# Nanobody design review: a PqqD family protein from Micromonosporaceae

Target, a PqqD family protein: MTGAAEPVYRVAPAGTAWRRAGDEIVVLDTTSSVYFGLDRSGALLWTRLVDGATSTELVAALTADTPVPAERAVADVRRFLDALLHHGLIQST

Starting nanobody (VHH), numbered sequentially along the chain: QVQLVESGGGSAQPGGSLRLSCAVSGSISNLESIGWFRQAPGKQRELVARIRRAGGSTNYADSVKGRFTISRDNGWNTVYLQSNSLKPEDSAVYYCNVRVPLVPGSLYELYWGQGTQVTVSS

Predicted structure:
């Protein structure tokens, strides 16, 4: 793993619209008309995904903002990315 | 899936009251919270009040604190917004919103009603 580039995740450029609402973000999948909400932590990670981020970068951003054990942050980021991928809101390159 | 129908909007004089209702149907067993949002022309949609299922805690926008009260029935089939001491600034379309967790604490699926208009004369 250390010798290979990590996948870069990015907000899907087509079919995804979003805007900030306070500390939260509202996301619209324009193809399905389904809305998603991102709480403070999710909004933090989403903002990084707009520009593209690896899982390692997302974990670093989360732990810098929220005092959680590293193992918890890794698990939380993995779960978050898996859900976003499942719903087609992000893609990997 | 969750379906939401708002009612109780209408016109009021300054200082008057309206009670908004949101009928909630569908798969409600895993909802995290129900809230009221509003959007005035040319403005962003903003949170007015939210009530969370776990613990029953409530949150209000500063602009409505002390004037608006969110409540619900025991089954979470109806959520109310009692809107007192209305001001012209309260004029907006009011939307009921349900959050269902996809990733607790970070990602939610959102359901919206079609909205109900509140107009407070100036």

All structures and binding effects described here were predicted by computation, not measured.

## S106P

In the binder's CDR3, S106 made a backbone hydrogen bond with target D39 and rested against target F80. With S106P, the variant was predicted to match the starting design, which remained the current lead. Proline kept both contacts and added target G42. The serine hydroxyl therefore seemed dispensable.

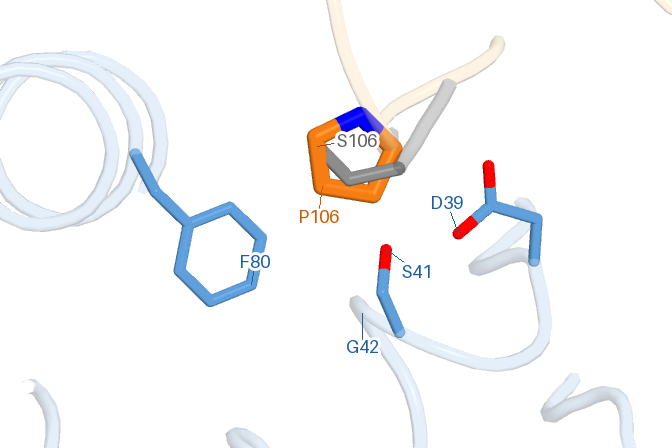
S106P beside target D39, G42 and F80, with the old side chain gray, the new one orange and target residues blue. These views use one predicted model apiece and draw its polar contacts as dashes; the text follows the consensus of the predictions, so the two can differ.

## G105K and L110V

In CDR3, G105 grazed target D39 and S41, while L110 covered target V26, Y35, F36 and G37 and bonded to Y35 through the backbone. The predicted call on this pair was far worse. Valine kept the bond but lost V26 and G37, lysine only brushed D39, and binder R50 lost its salt bridge to target E24. Valine's shorter reach was a plausible cause, though neither edit was tested alone.

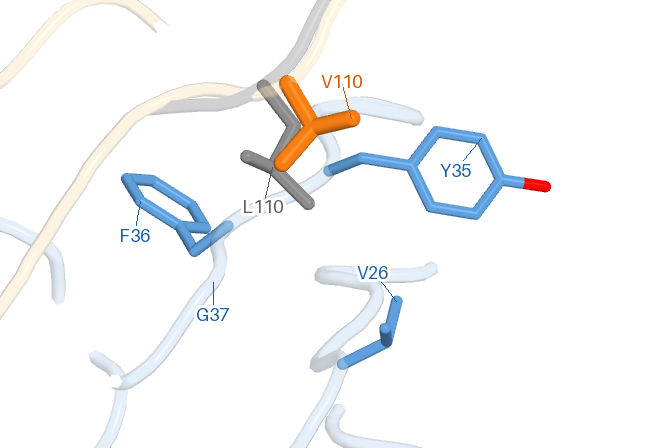
L110V with target V26, Y35, F36 and G37.

## S106G

This edit removed the CDR3 serine side chain that lay against target F80. For the S106G variant, predicted affinity improved, and it became the current lead. Glycine gave up F80 but kept the backbone bond to target D39 and added a second hydrogen bond to that residue. Its small size and flexibility may have let the loop settle more comfortably.

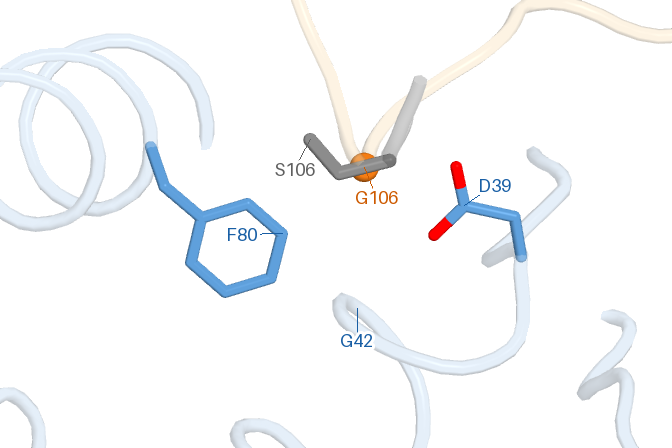
S106G near target D39, G42 and F80.

## Y108F

CDR3 residue Y108 lay against target G37 and D39, with a backbone bond to the first and a hydrogen bond to the second. Against the target, Y108F made for an essentially unchanged binder in the prediction, and it was not kept. Phenylalanine preserved the packing and backbone bond but lost the bond to D39, suggesting that the hydroxyl contributed little.

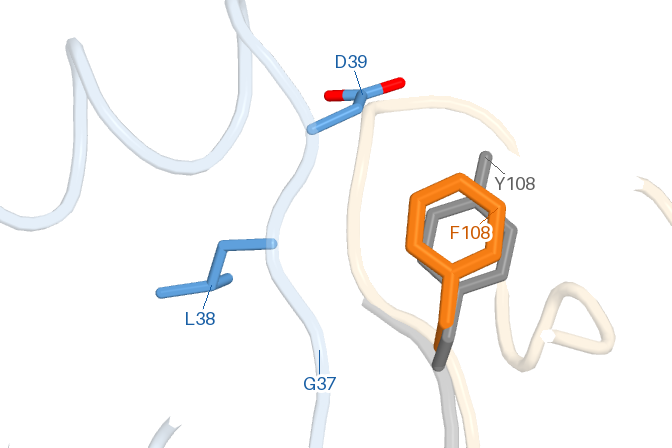
Y108F alongside target G37, L38 and D39.

## N59Y and E109R

N59 in CDR2 skimmed target D23, and E109 in CDR3 leaned on target V34. With both edits, the variant was predicted to outperform the current lead, and replaced it. Y59 and R109 touched the same partners as before, while binder V103 regained a contact with target R79. Swapping an acid for a base may have suited a target bearing D23, E24 and D39, but no new salt bridge appeared, and neither edit could be credited alone.

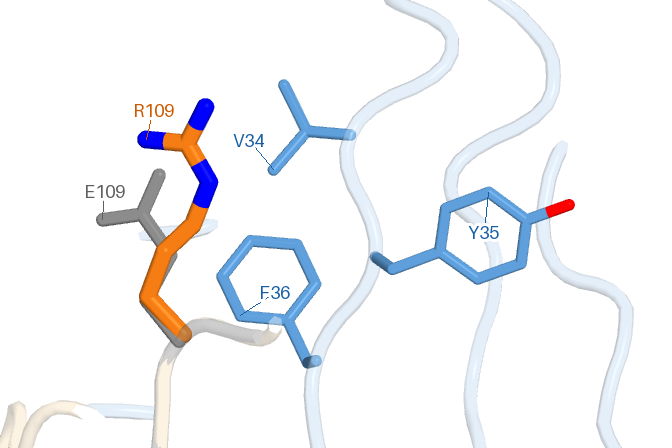
E109R with target V34, Y35 and F36.

## L110R

This edit put a charged side chain in CDR3 where leucine covered target V26, Y35, F36 and G37. The computed verdict on L110R was far worse. The variant could not be placed reliably on the target, so its contacts were unknown. Burying a charge against this largely nonpolar patch was probably too costly.

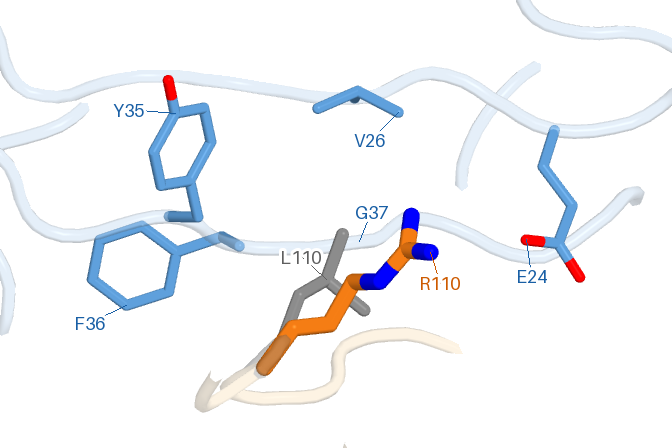
L110R with target E24, V26, Y35, F36 and G37.

## R99Y, L102Q and Y108W

In CDR3, R99 formed a salt bridge with target E24, L102 sat against target F36 and H87, and Y108 lay along target G37 and D39. For this variant, predicted affinity declined. Y99 made no lasting contact, and Q102 hydrogen-bonded to H87 but left F36. W108 spread onto target E24 and L38, while binder L110 lost target V26 and G37. The lost salt bridge, the polar glutamine or crowding by tryptophan could each have contributed.

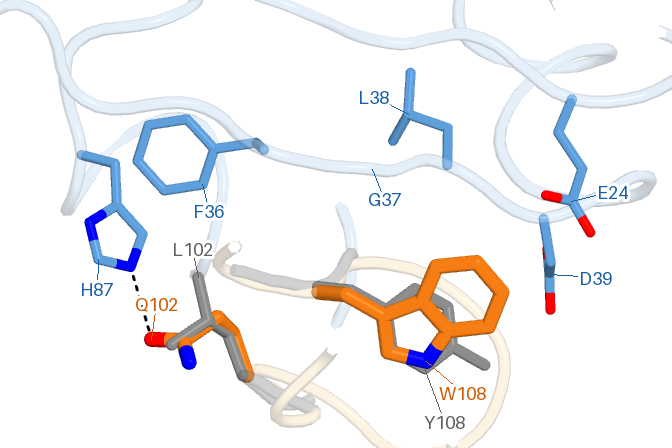
Y108W and L102Q among target E24, F36, G37, D39 and H87.

## Y59R, Y108G and L110N

Y59 in CDR2 only brushed target D23, whereas Y108 and L110 in CDR3 paired their backbones with target G37 and Y35 and covered the surrounding surface. Together, the edits made for a far worse predicted binder. No trustworthy binding arrangement emerged. Removing the ring and making position 110 polar probably stripped away central packing, although the three effects could not be separated.

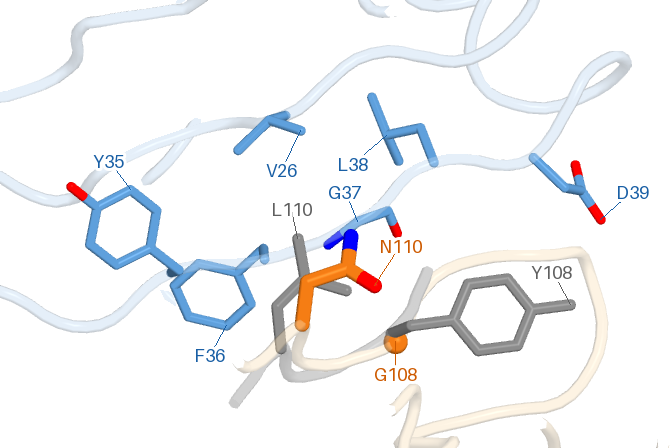
L110N and Y108G with target V26, Y35, F36, G37 and D39.

## E32D, V100I and Y108F

E32 in CDR1 and V100 in CDR3 had no persistent target contacts, while Y108 lay along target G37 and D39. With these edits, the variant was predicted to outperform the current lead and was carried forward. D32 and I100 also stayed off the target, and F108 kept everything except the hydrogen bond to D39. The contacts did not explain the gain. Since Y108F alone had been neutral earlier, an indirect effect on loop shape was possible.

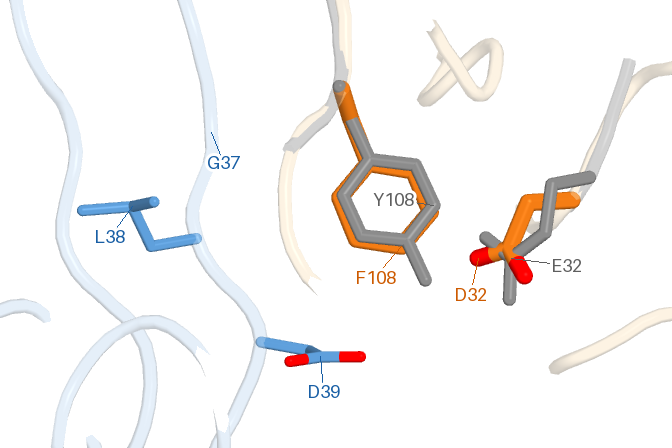
Y108F and E32D, with target G37, L38 and D39.

## L102I

L102 in CDR3 rested against target F36 and H87. The predicted call on L102I was no real difference, so leucine stayed. Isoleucine reached both partners, suggesting that this site accepted either branching pattern in a hydrophobic side chain of that size.

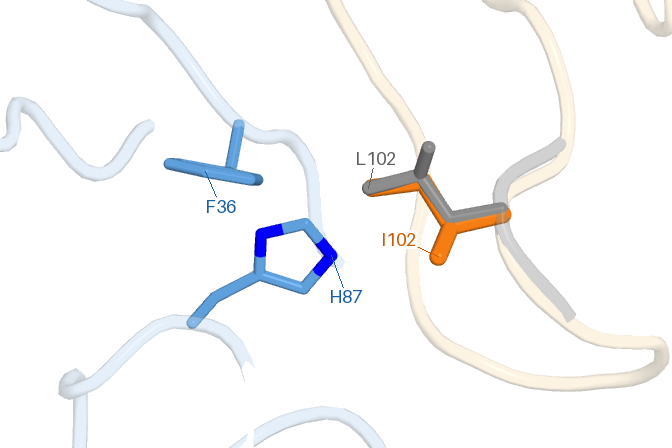
L102I beside target F36 and H87.

## Y59N and G106S

These edits restored two starting residues, where Y59 in CDR2 now grazed target G22 and G106 in CDR3 bonded to the backbone of target D39. For this variant, modelled affinity fell. N59 made no stable contact, while S106 kept the backbone bond and met target F80 again. Binder R99 gained a salt bridge to D39, but binder L47 and R50 lost packing against target E24, and binder V103 left target A83. Serine may have shifted the binder's seating, though losing tyrosine could also have mattered.

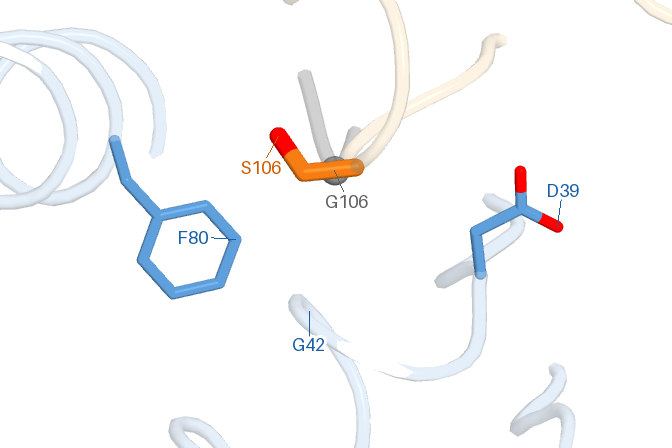
G106S near target D39, G42 and F80.

## R99K, P104Y and G106A

In CDR3, R99 paired with target E24, P104 touched target R79, and G106 bonded to target D39. The three edits made for a worse binder in the prediction. K99 bridged both E24 and D39, Y104 lost R79, and A106 kept its backbone bond while meeting target F80. The packing against target E24 and A83 disappeared as in the previous variant, hinting at a side chain at 106 as the shared cause.

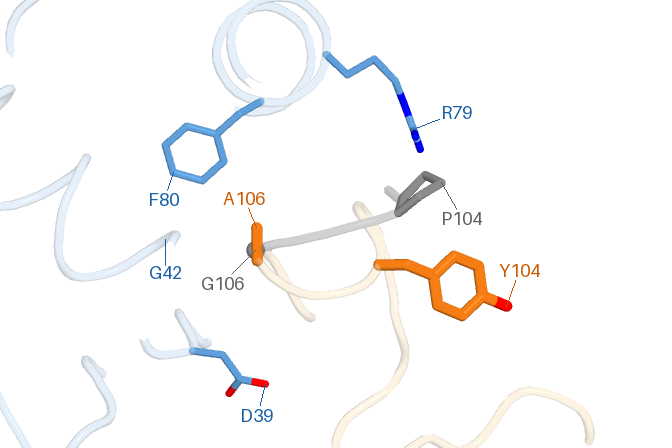
G106A and P104Y with target D39, G42, R79 and F80.

## P104R and G105N

P104 in CDR3 lay against target R79, and neighboring G105 skimmed target F80. With both edits, the variant was predicted to match the current lead and was not adopted. R104 held no lasting contact, and N105 only brushed target D76 and F80. This part of the loop appeared peripheral, with the R79 contact worth little.

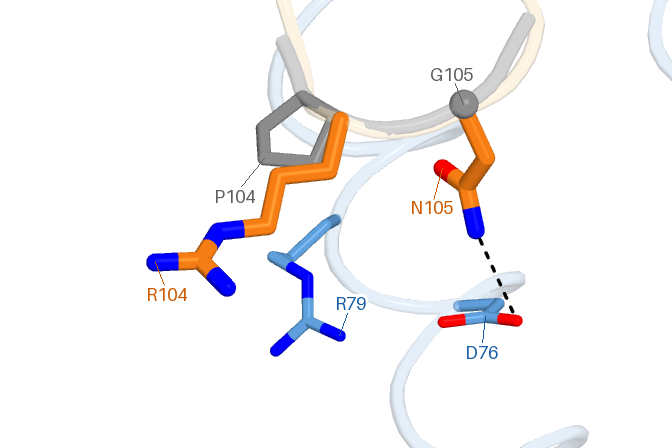
G105N and P104R near target D76 and R79.

## R50A

R50 in CDR2 both pressed against target E24 and formed a salt bridge with it. The computed call on R50A was far worse. Alanine made no sustained contact, binder L47 also lost E24, and binder V103 lost target A83. Arginine's charge and reach probably anchored this side of the interface, and binder R99's bridge to the same glutamate was evidently not enough.

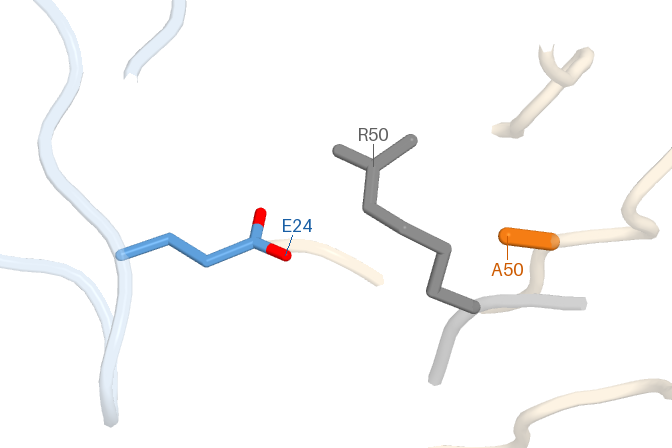
R50A with target E24.

## L102N

This edit put a small polar residue where CDR3 leucine met target F36 and H87. For the L102N variant, predicted affinity declined. Asparagine touched H87 and hydrogen-bonded to it but lost F36, as glutamine had. Given that isoleucine was tolerated, nonpolar contact with F36 seemed more valuable than a bond to H87.

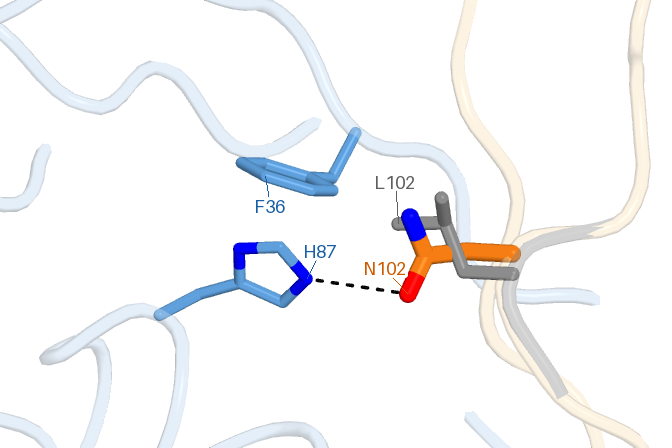
L102N beside target F36 and H87.

## G106L, F108Y and L110I

In CDR3, G106, F108 and L110 made backbone bonds to target D39, G37 and Y35, respectively, and the latter two also supplied packing. Against the target, this combination made for a worse predicted binder. Y108 regained its hydrogen bond to D39, and I110 retained all of leucine's contacts. L106 met target S41, G42, D76 and F80 but lost the backbone bond, and packing against target E24 and A83 vanished again. Bulk at 106 was the likeliest cause, though it was not isolated.

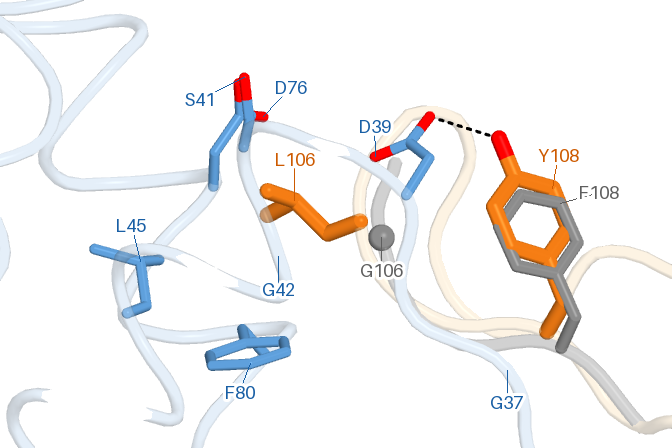
G106L and F108Y among target G37, D39, S41, G42, D76 and F80.

## The final design and what the target wants

The best design carried E32D, N59Y, V100I, S106G, Y108F and E109R. It was predicted to bind far better than the start, with a confidently modelled interface.

Final sequence: QVQLVESGGGSAQPGGSLRLSCAVSGSISNLDSIGWFRQAPGKQRELVARIRRAGGSTYYADSVKGRFTISRDNGWNTVYLQSNSLKPEDSAVYYCNVRIPLVPGGLFRLYWGQGTQVTVSS

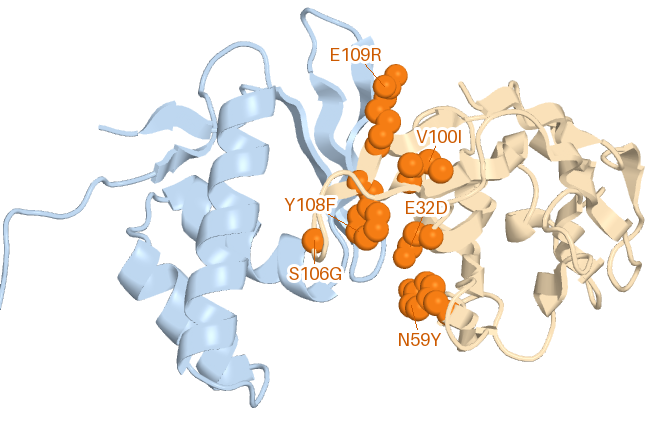
The whole final complex, with the target pale blue, the binder pale orange and side chains that differ from the start as orange spheres.

The predictions favored a CDR3 running along the target's Y35–D39 stretch, held by backbone bonds from binder positions 106, 108 and 110. They preferred glycine at 106, either phenylalanine or tyrosine at 108, and leucine at 110 over target V26 and F36. Binder position 102 called for leucine or isoleucine against target F36 and H87. Binder L107 also covered target F36, A83 and L84, but was never varied.

At target E24, the predictions strongly favored binder R50, with R99 supplying a second salt bridge on less direct evidence. Binder positions 104 and 105 looked more permissive, and the edits at 32, 59, 100 and 109 were supported only in combination.

The clearest things to avoid, by these predictions, were removing R50, placing a charge at 110 and making 102 polar. Combined edits also argued against a shorter or polar residue at 110, and against restoring a side chain at 106 even when it added contacts.